How can a protein grip a surface on which acidic side chains, arginines and nonpolar patches lie close together? Charged groups are costly to take out of water, and a side chain that attracts one may repel its neighbour. This is the problem that a site on a nucleotidyltransferase from Halobacteria poses for a nanobody (VHH). Every structure and outcome here is computed, and none comes from a binding experiment.

Target sequence: MALESRYLAVVRTLTERLPEHLEWALTGSTAFALQGVPVEPNDVDVQTTEDGAYGIADRFPESVVDPVPFEEGDRIRSHFGALERRGVRVEIMGAVQKRDADGTWELPVDVAAHRTFAMADGTRVPVLSLEYEAKAYERLGRSERAKLLCEYAETDSA

Starting nanobody: EVQLLESGGGEVQPGGSLRLSCAASGFTVSTRHVSWYRQAPGKQREWVSIIKYDGRIKYAESVKGRFTISRDNAKNTLYLQMSSLRAEDTAVYYCARALPSLYFDPDDNGFFYWGQGTLVTVKP

Predicted complex (target, then binder):
Amino acid sequence: MALESRYLAVVRTLTERLPEHLEWALTGSTAFALQGVPVEPNDVDVQTTEDGAYGIADRFPESVVDPVPFEEGDRIRSHFGALERRGVRVEIMGAVQKRDADGTWELPVDVAAHRTFAMADGTRVPVLSLEYEAKAYERLGRSERAKLLCEYAETDSA
Amino acid sequence: EVQLLESGGGEVQPGGSLRLSCAASGFTVSTRHVSWYRQAPGKQREWVSIIKYDGRIKYAESVKGRFTISRDNAKNTLYLQMSSLRAEDTAVYYCARALPSLYFDPDDNGFFYWGQGTLVTVKP
């Protein structure tokens, strides 16, 4: 399951230029593909801390296409921004929170607690675990996506 | 502050045309997925059309060939050109901007930033 070369190049750049202490992980279709889920990536998605979101943007100033502001909708809020590199959009969500049906905001995501590592062409890449992602999608009512991720979480090997 | 302001609604005879506009402020329409939705009385809001940030366009089957979505980046404005209008097109039309694309789902209204809507009435 090799990623298309432009996605690999972007992921490699992120792992090389972001410092170890910056808590970040890939999420979404690229992260699922790196963990063996049979999906086609269409962008690169990153979850991180509040400070991490601004830190990523500051390290790629020429690539910023959507500056990082705090943004709140009805069911999700985060420090959200976007980069573009090699024709690939990289979306950044810092301290993302989701809202329960009763209107209560969950705590910001603990990226370090829920990340694991996948290999991409010899590079060790932080990704949110499929187990965590399955629970997140189920909470959003996305049962088919949650079931798919759950199936592949069971085949994940250390 | 993000704002979406729809205009151009009104009454029209069957077979007629209208052009809806959505003036955006607080963000750039070319950097986000932007779309049109509509809600008929007593029904759920339904997706009509989208321009993705990369310029790709999609339409709901019910409007294909009759509606055209476009944007003018210089005016920061989204448009919906509607032609061959029918009674079932009567609805409040909403401009919408996607939040993070990661959780994008056209059927999940909680992941969009919405305008206040403009009413289109196609007379029987």

Residues are numbered sequentially along each chain, without an antibody numbering scheme. All mutations are in the binder, and each variant is made from, and compared with, the best design so far.

What does R32->Y + L102->Y do to the starting design?

Prediction: Binding is greatly reduced. In CDR1, R32 forms salt bridges with target D66 and E71, while L102 in CDR3 rests against target D45 and M93. The variant cannot be placed reliably on the target. Lost charge pairing and added bulk are both plausible causes.

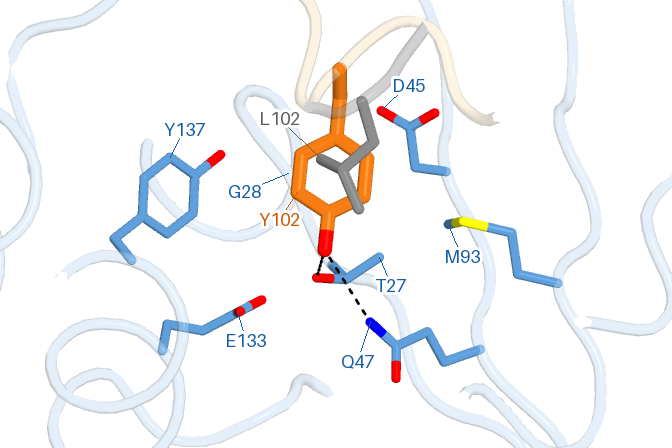
L102->Y, with the old side chain in gray, the new in orange, and target residues including D45, Q47 and M93 in blue. Throughout, dashed lines are the polar contacts of just the one model drawn; a bond that most other predictions lack is treated as absent in the text.

How does the CDR3 pair L99->F + Y103->E fare?

Prediction: Modelled binding is reduced. L99 touches target E71 and I76, and Y103 lies against target I76, K98, Y137 and L140 while hydrogen bonding to Q47. Glutamate probably replaces that ring poorly, but the new pose is uncertain and either mutation could be responsible.

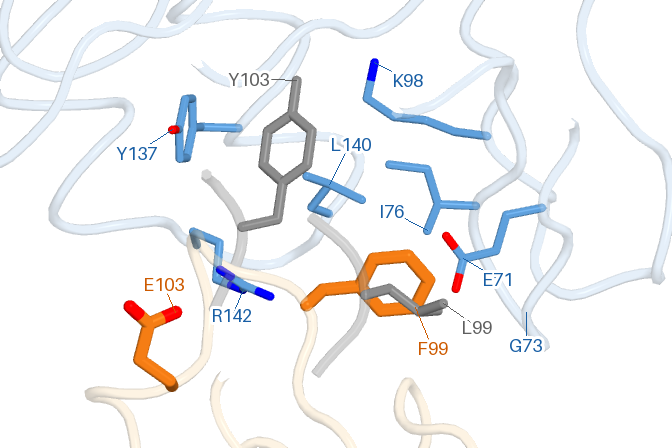
L99->F + Y103->E, overlaid on the earlier design's pose, near target E71, I76, K98, Y137 and L140.

What happens with L99->Y alone?

Prediction: This mutation reduces computed binding. A larger ring with a hydroxyl replaces the leucine beside target E71 and I76. It may not fit the loop as it stands, though there is no dependable pose to check.

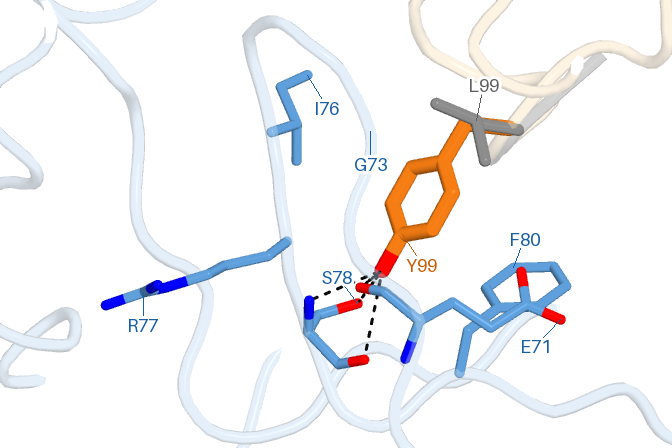
L99->Y among target E71, I76, S78 and F80.

What is the effect of S101->G + D108->K, both in CDR3?

Prediction: Binding is expected to be reduced. S101 hydrogen bonds to target D43 and E91, and D108 pairs with target R75 and R142. Glycine removes a hydroxyl and lysine reverses a charge. Either could matter, and the variant's placement is unresolved.

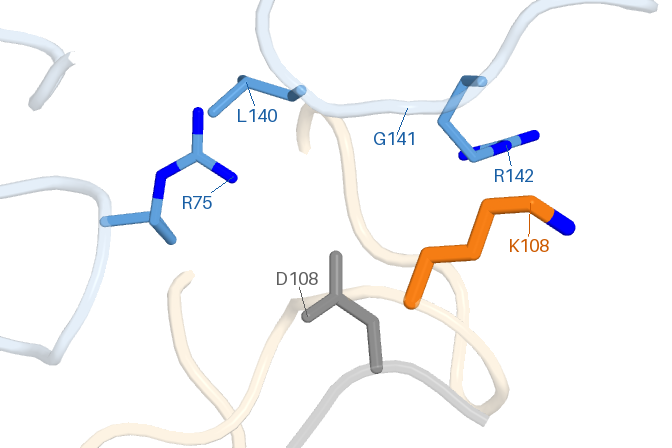
D108->K beside target R75, L140 and R142.

What follows from G110->Y in CDR3?

Prediction: Computed binding is reduced. G110 makes a backbone-to-backbone hydrogen bond with target R75. Tyrosine may crowd this close approach or restrict the loop's shape, but the model settles on no clear arrangement.

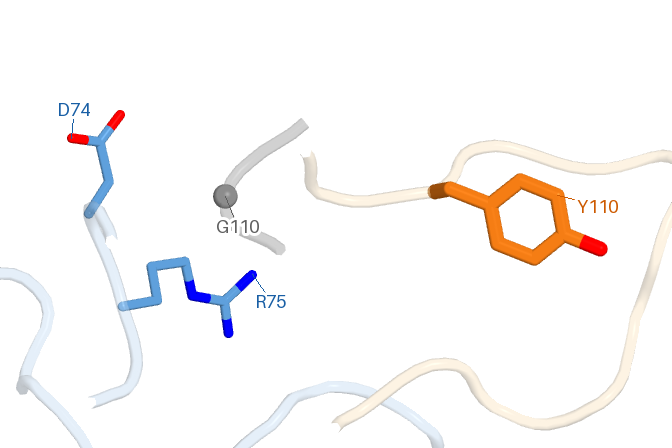
G110->Y, superimposed on the earlier design's pose, near target D74 and R75.

How does L99->Y + P100->S compare?

Prediction: Binding is greatly improved, and this becomes the best design so far. Y99 keeps leucine's contacts with target E71 and I76, reaches M93, and hydrogen bonds to S78 and the backbones of E71 and S78. Of proline's contacts with target I76, F80 and M93, S100 retains only F80. Binder L102 also gains a backbone hydrogen bond to target E91.

Since L99->Y alone reduces predicted binding, the tyrosine's value depends on its neighbour. Serine may give it the room or backbone freedom to settle, although P100->S is not tested alone.

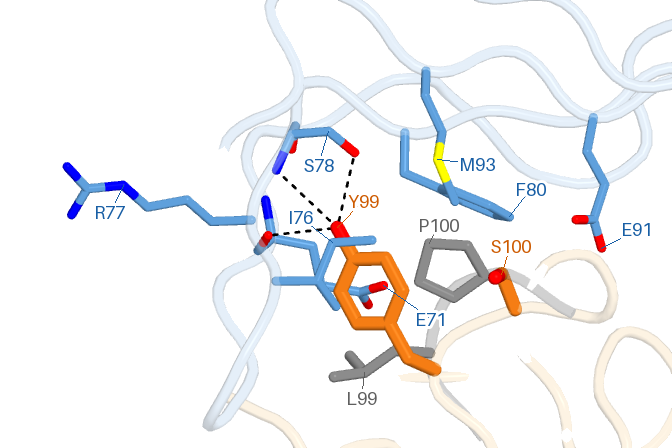
L99->Y + P100->S with target E71, I76, S78, F80 and M93.

With Y99 and S100 carried forward, what does R32->H + Y99->K do?

Prediction: Modelled binding is sharply reduced. H32 hydrogen bonds to target D66 and R89 but lacks arginine's salt bridges. K99 trades the tyrosine's network for a hydrogen bond to the backbone of target E72. The binder shifts, and its R97 loses the salt bridge to target E71. Both mutations may contribute.

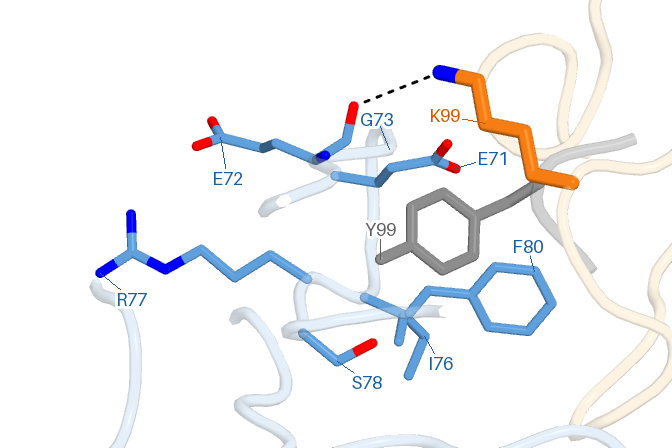
Y99->K near target E71, E72, I76 and S78.

What about R97->K, at the start of CDR3?

Prediction: The swap reduces computed binding. Lysine preserves the salt bridge with target E71, yet hydrogen bonds vanish between binder L102 and target E91, and between binder Y103 and target Q47. Arginine's shape may therefore help position the loop in a way that charge alone cannot.

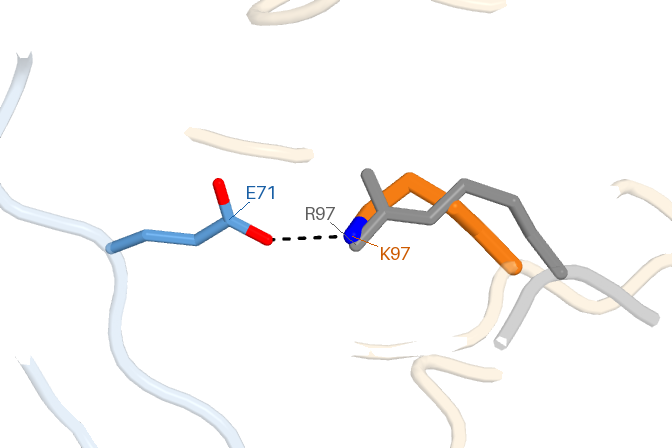
R97->K beside target E71.

How does the design respond to S101->R + Y103->Q?

Prediction: Binding is much reduced. The small S101 sits against target D43 and E91, where arginine could be too bulky despite its complementary charge. Glutamine lacks the broad ring that Y103 sets against target I76, M93 and L140. Without a trustworthy pose, both explanations remain tentative.

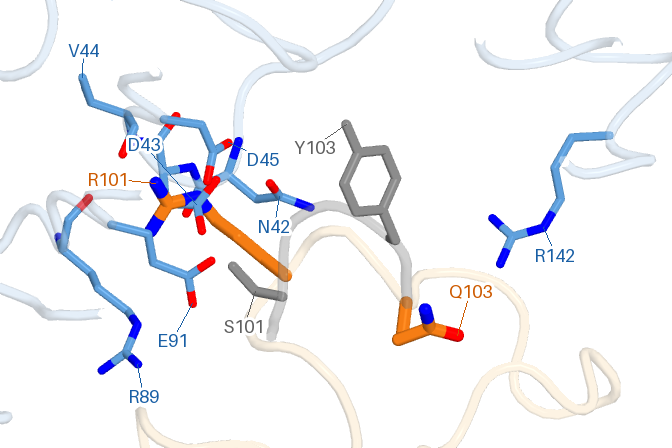
S101->R + Y103->Q, laid onto the earlier design's pose, with target D43, D45, E91 and R142.

What if S101->A + Y103->F removes the hydroxyl from each position?

Prediction: Modelled binding is reduced. The backbone hydrogen bonds and most of the ring's packing survive. However, A101 loses the side-chain bonds to target D43 and E91, and F103 loses those to target Q47 and K98, along with its contact with Y137. At least one of these hydroxyls appears useful.

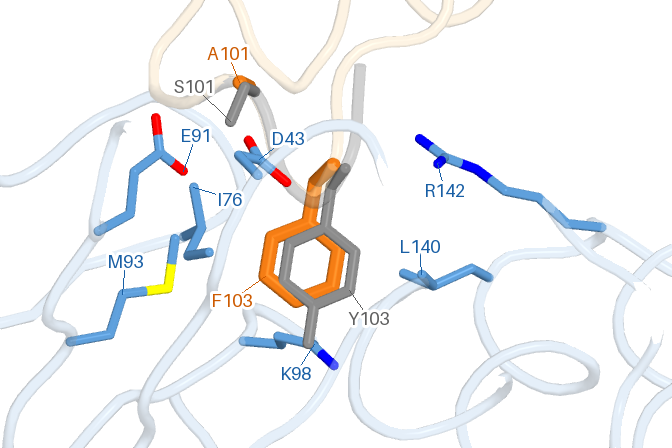
S101->A + Y103->F among target D43, E91, M93, K98 and L140.

What does D108->K do by itself?

Prediction: It strongly reduces computed binding. The salt bridges to target R75 and R142 disappear, and lysine merely grazes target G141. Some contacts of binder Y99, L102 and Y103 are lost too, suggesting that the aspartate anchors the wider loop to this basic patch.

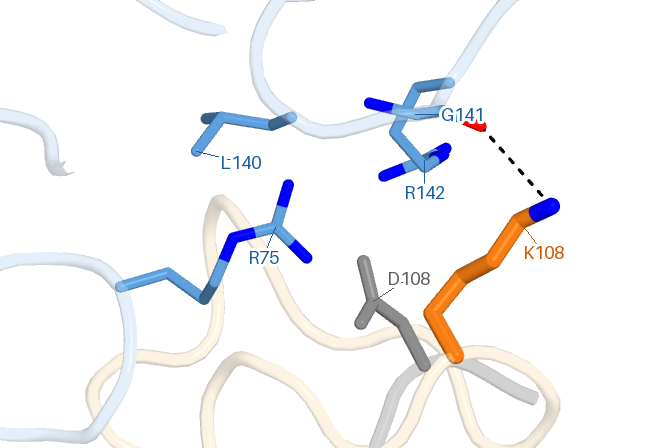
D108->K with target R75, G141 and R142.

What comes of N109->L in CDR3?

Prediction: Binding is improved, and L109 joins the best design so far. Neither asparagine nor leucine makes a lasting target contact, and binder S101 even loses its side-chain hydrogen bond to target E91. The contacts do not explain the gain.

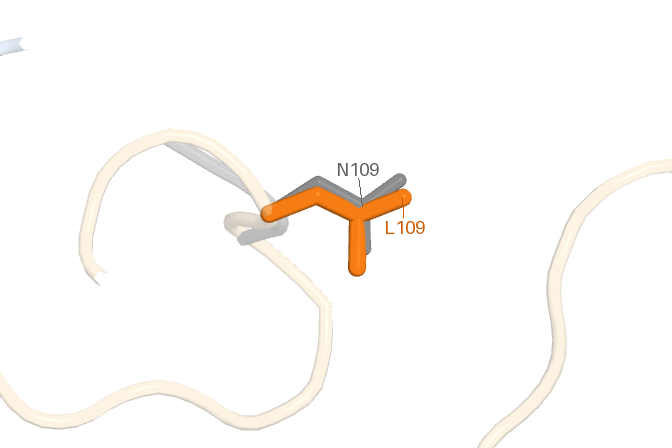
N109->L, with no target residue near enough to draw.

How does S101->T fare?

Prediction: Computed binding is essentially unchanged, so serine stays. Threonine keeps the hydrogen bond to target D43 and adds side-chain bonding and packing with E91, while binder Y103 loses touch with target M93. The position seems to tolerate an extra methyl group when the hydroxyl remains.

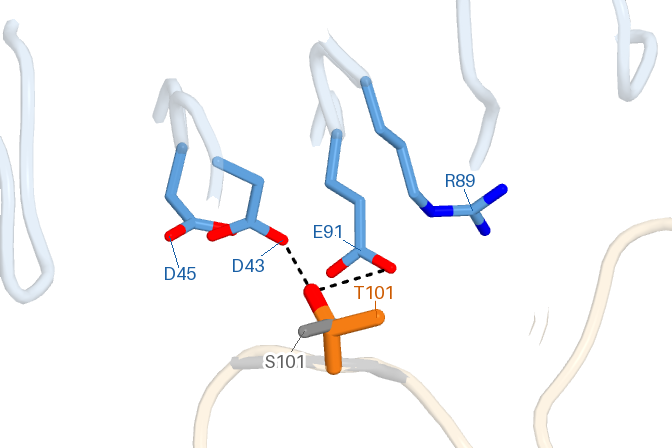
S101->T near target D43, D45, R89 and E91.

What results from K58->E + D107->N, in CDR2 and CDR3 respectively?

Prediction: The pair improves modelled binding, and both mutations are carried forward. Neither position engages the target consistently, before or after. An effect on charge distribution or loop shape is possible, but the contacts offer no explanation, and neither mutation can be credited separately.

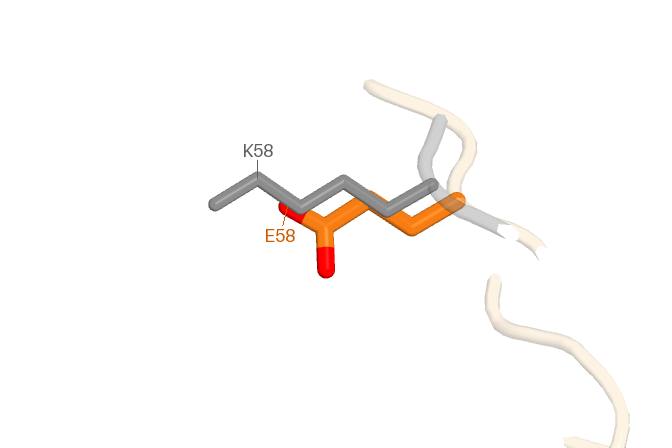
K58->E, with no target residue within drawing range.

What happens with G110->R?

Prediction: Binding is expected to be reduced. By now G110 only brushes target D74 and R75. Arginine adds a hydrogen bond to the backbone of target L140 but brings positive charge close to R75 and R142. Binder D105 loses its salt bridge to target R142, as does binder D108 to target R75, so the electrostatic cost probably outweighs the added contact.

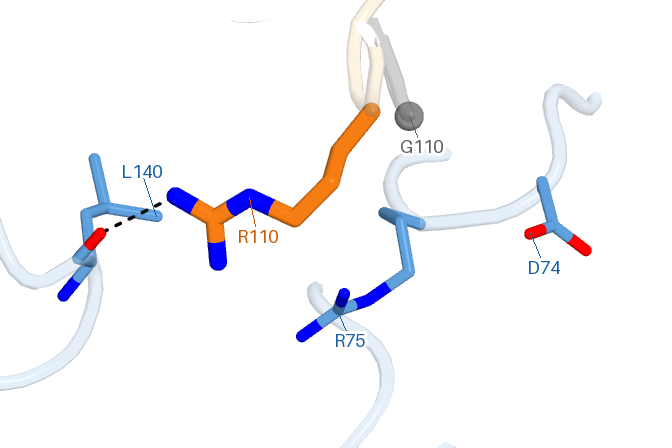
G110->R beside target D74, R75 and L140.

How does D105->S in CDR3 affect the design?

Prediction: Computed binding is greatly reduced. Aspartate forms a salt bridge with target R142, which serine scarcely reaches, and binder Y103 loses its hydrogen bond to target K98. A neutral hydroxyl appears to be a poor substitute for negative charge here.

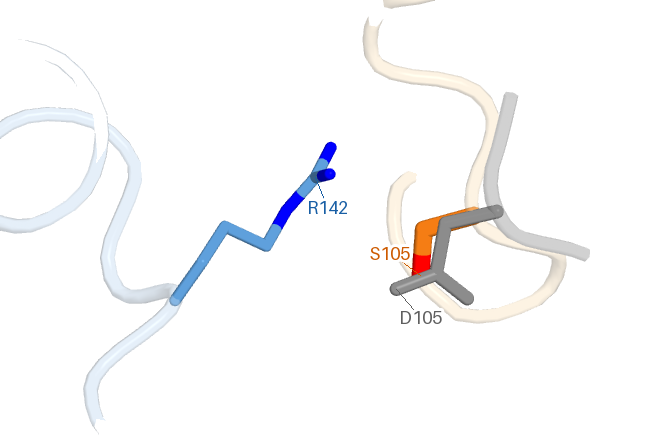
D105->S next to target R142.

What does the CDR3 pair R97->K + F111->N do?

Prediction: It reduces modelled binding by a wide margin. K97 still pairs with target E71, but N111 gives up nearly all of the phenylalanine's packing against target R75, I76 and L140. R97->K alone costs less in an earlier background, which suggests that losing the ring adds to the harm.

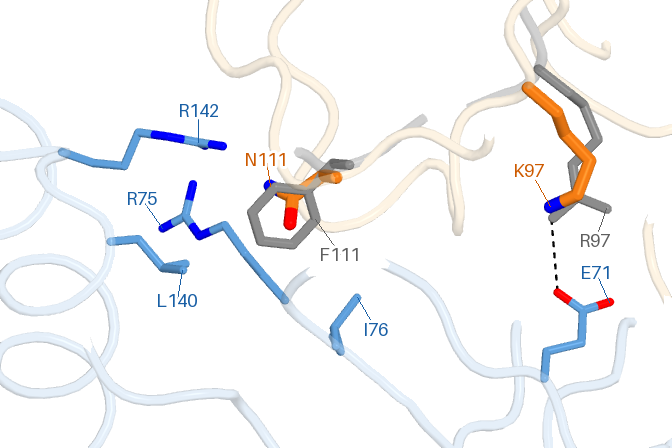
R97->K + F111->N with target E71, R75, I76 and L140.

The best design overall carries K58->E + L99->Y + P100->S + D107->N + N109->L. Its predicted binding is greatly improved over the start, and its interface is modelled with confidence.

Final sequence: EVQLLESGGGEVQPGGSLRLSCAASGFTVSTRHVSWYRQAPGKQREWVSIIKYDGRIEYAESVKGRFTISRDNAKNTLYLQMSSLRAEDTAVYYCARAYSSLYFDPNDLGFFYWGQGTLVTVKP

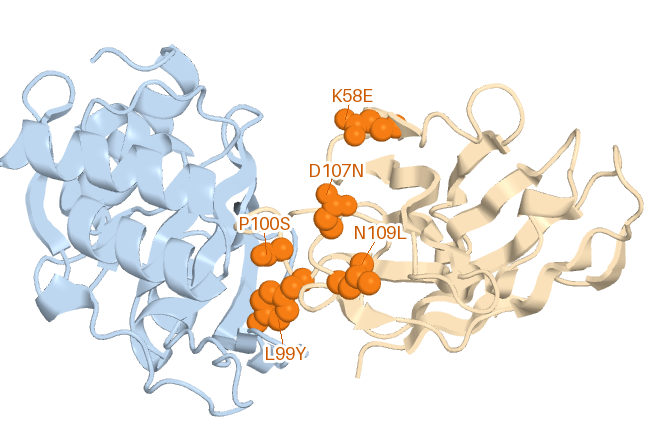
The whole final complex, with the target in pale blue, the binder in pale orange, and side chains that differ from the start as orange spheres.

Against this target, the predictions favor a binder that matches charge patch by patch, mainly through CDR3. Binder R32 and R97 face the acidic region of target D66 and E71, while binder D105 and D108 meet the basic region of target R75 and R142. Between them, binder Y99, L102, Y103 and F111 cover the nonpolar surface around target I76, M93 and L140, with the tyrosines also supplying hydrogen bonds. Tyrosine at binder position 99 is favored when serine replaces proline at 100, and position 101 suits a small side chain with a hydroxyl. Away from the contacts, binder L109 and the pair E58 and N107 are favored for unclear reasons.

The predictions argue against positive charge at binder positions 108 and 110, tyrosine at 110, lysine at 97 and loss of the acid at 105. They also discourage removing the rings at 99, 103 and 111, although that evidence comes from paired mutations.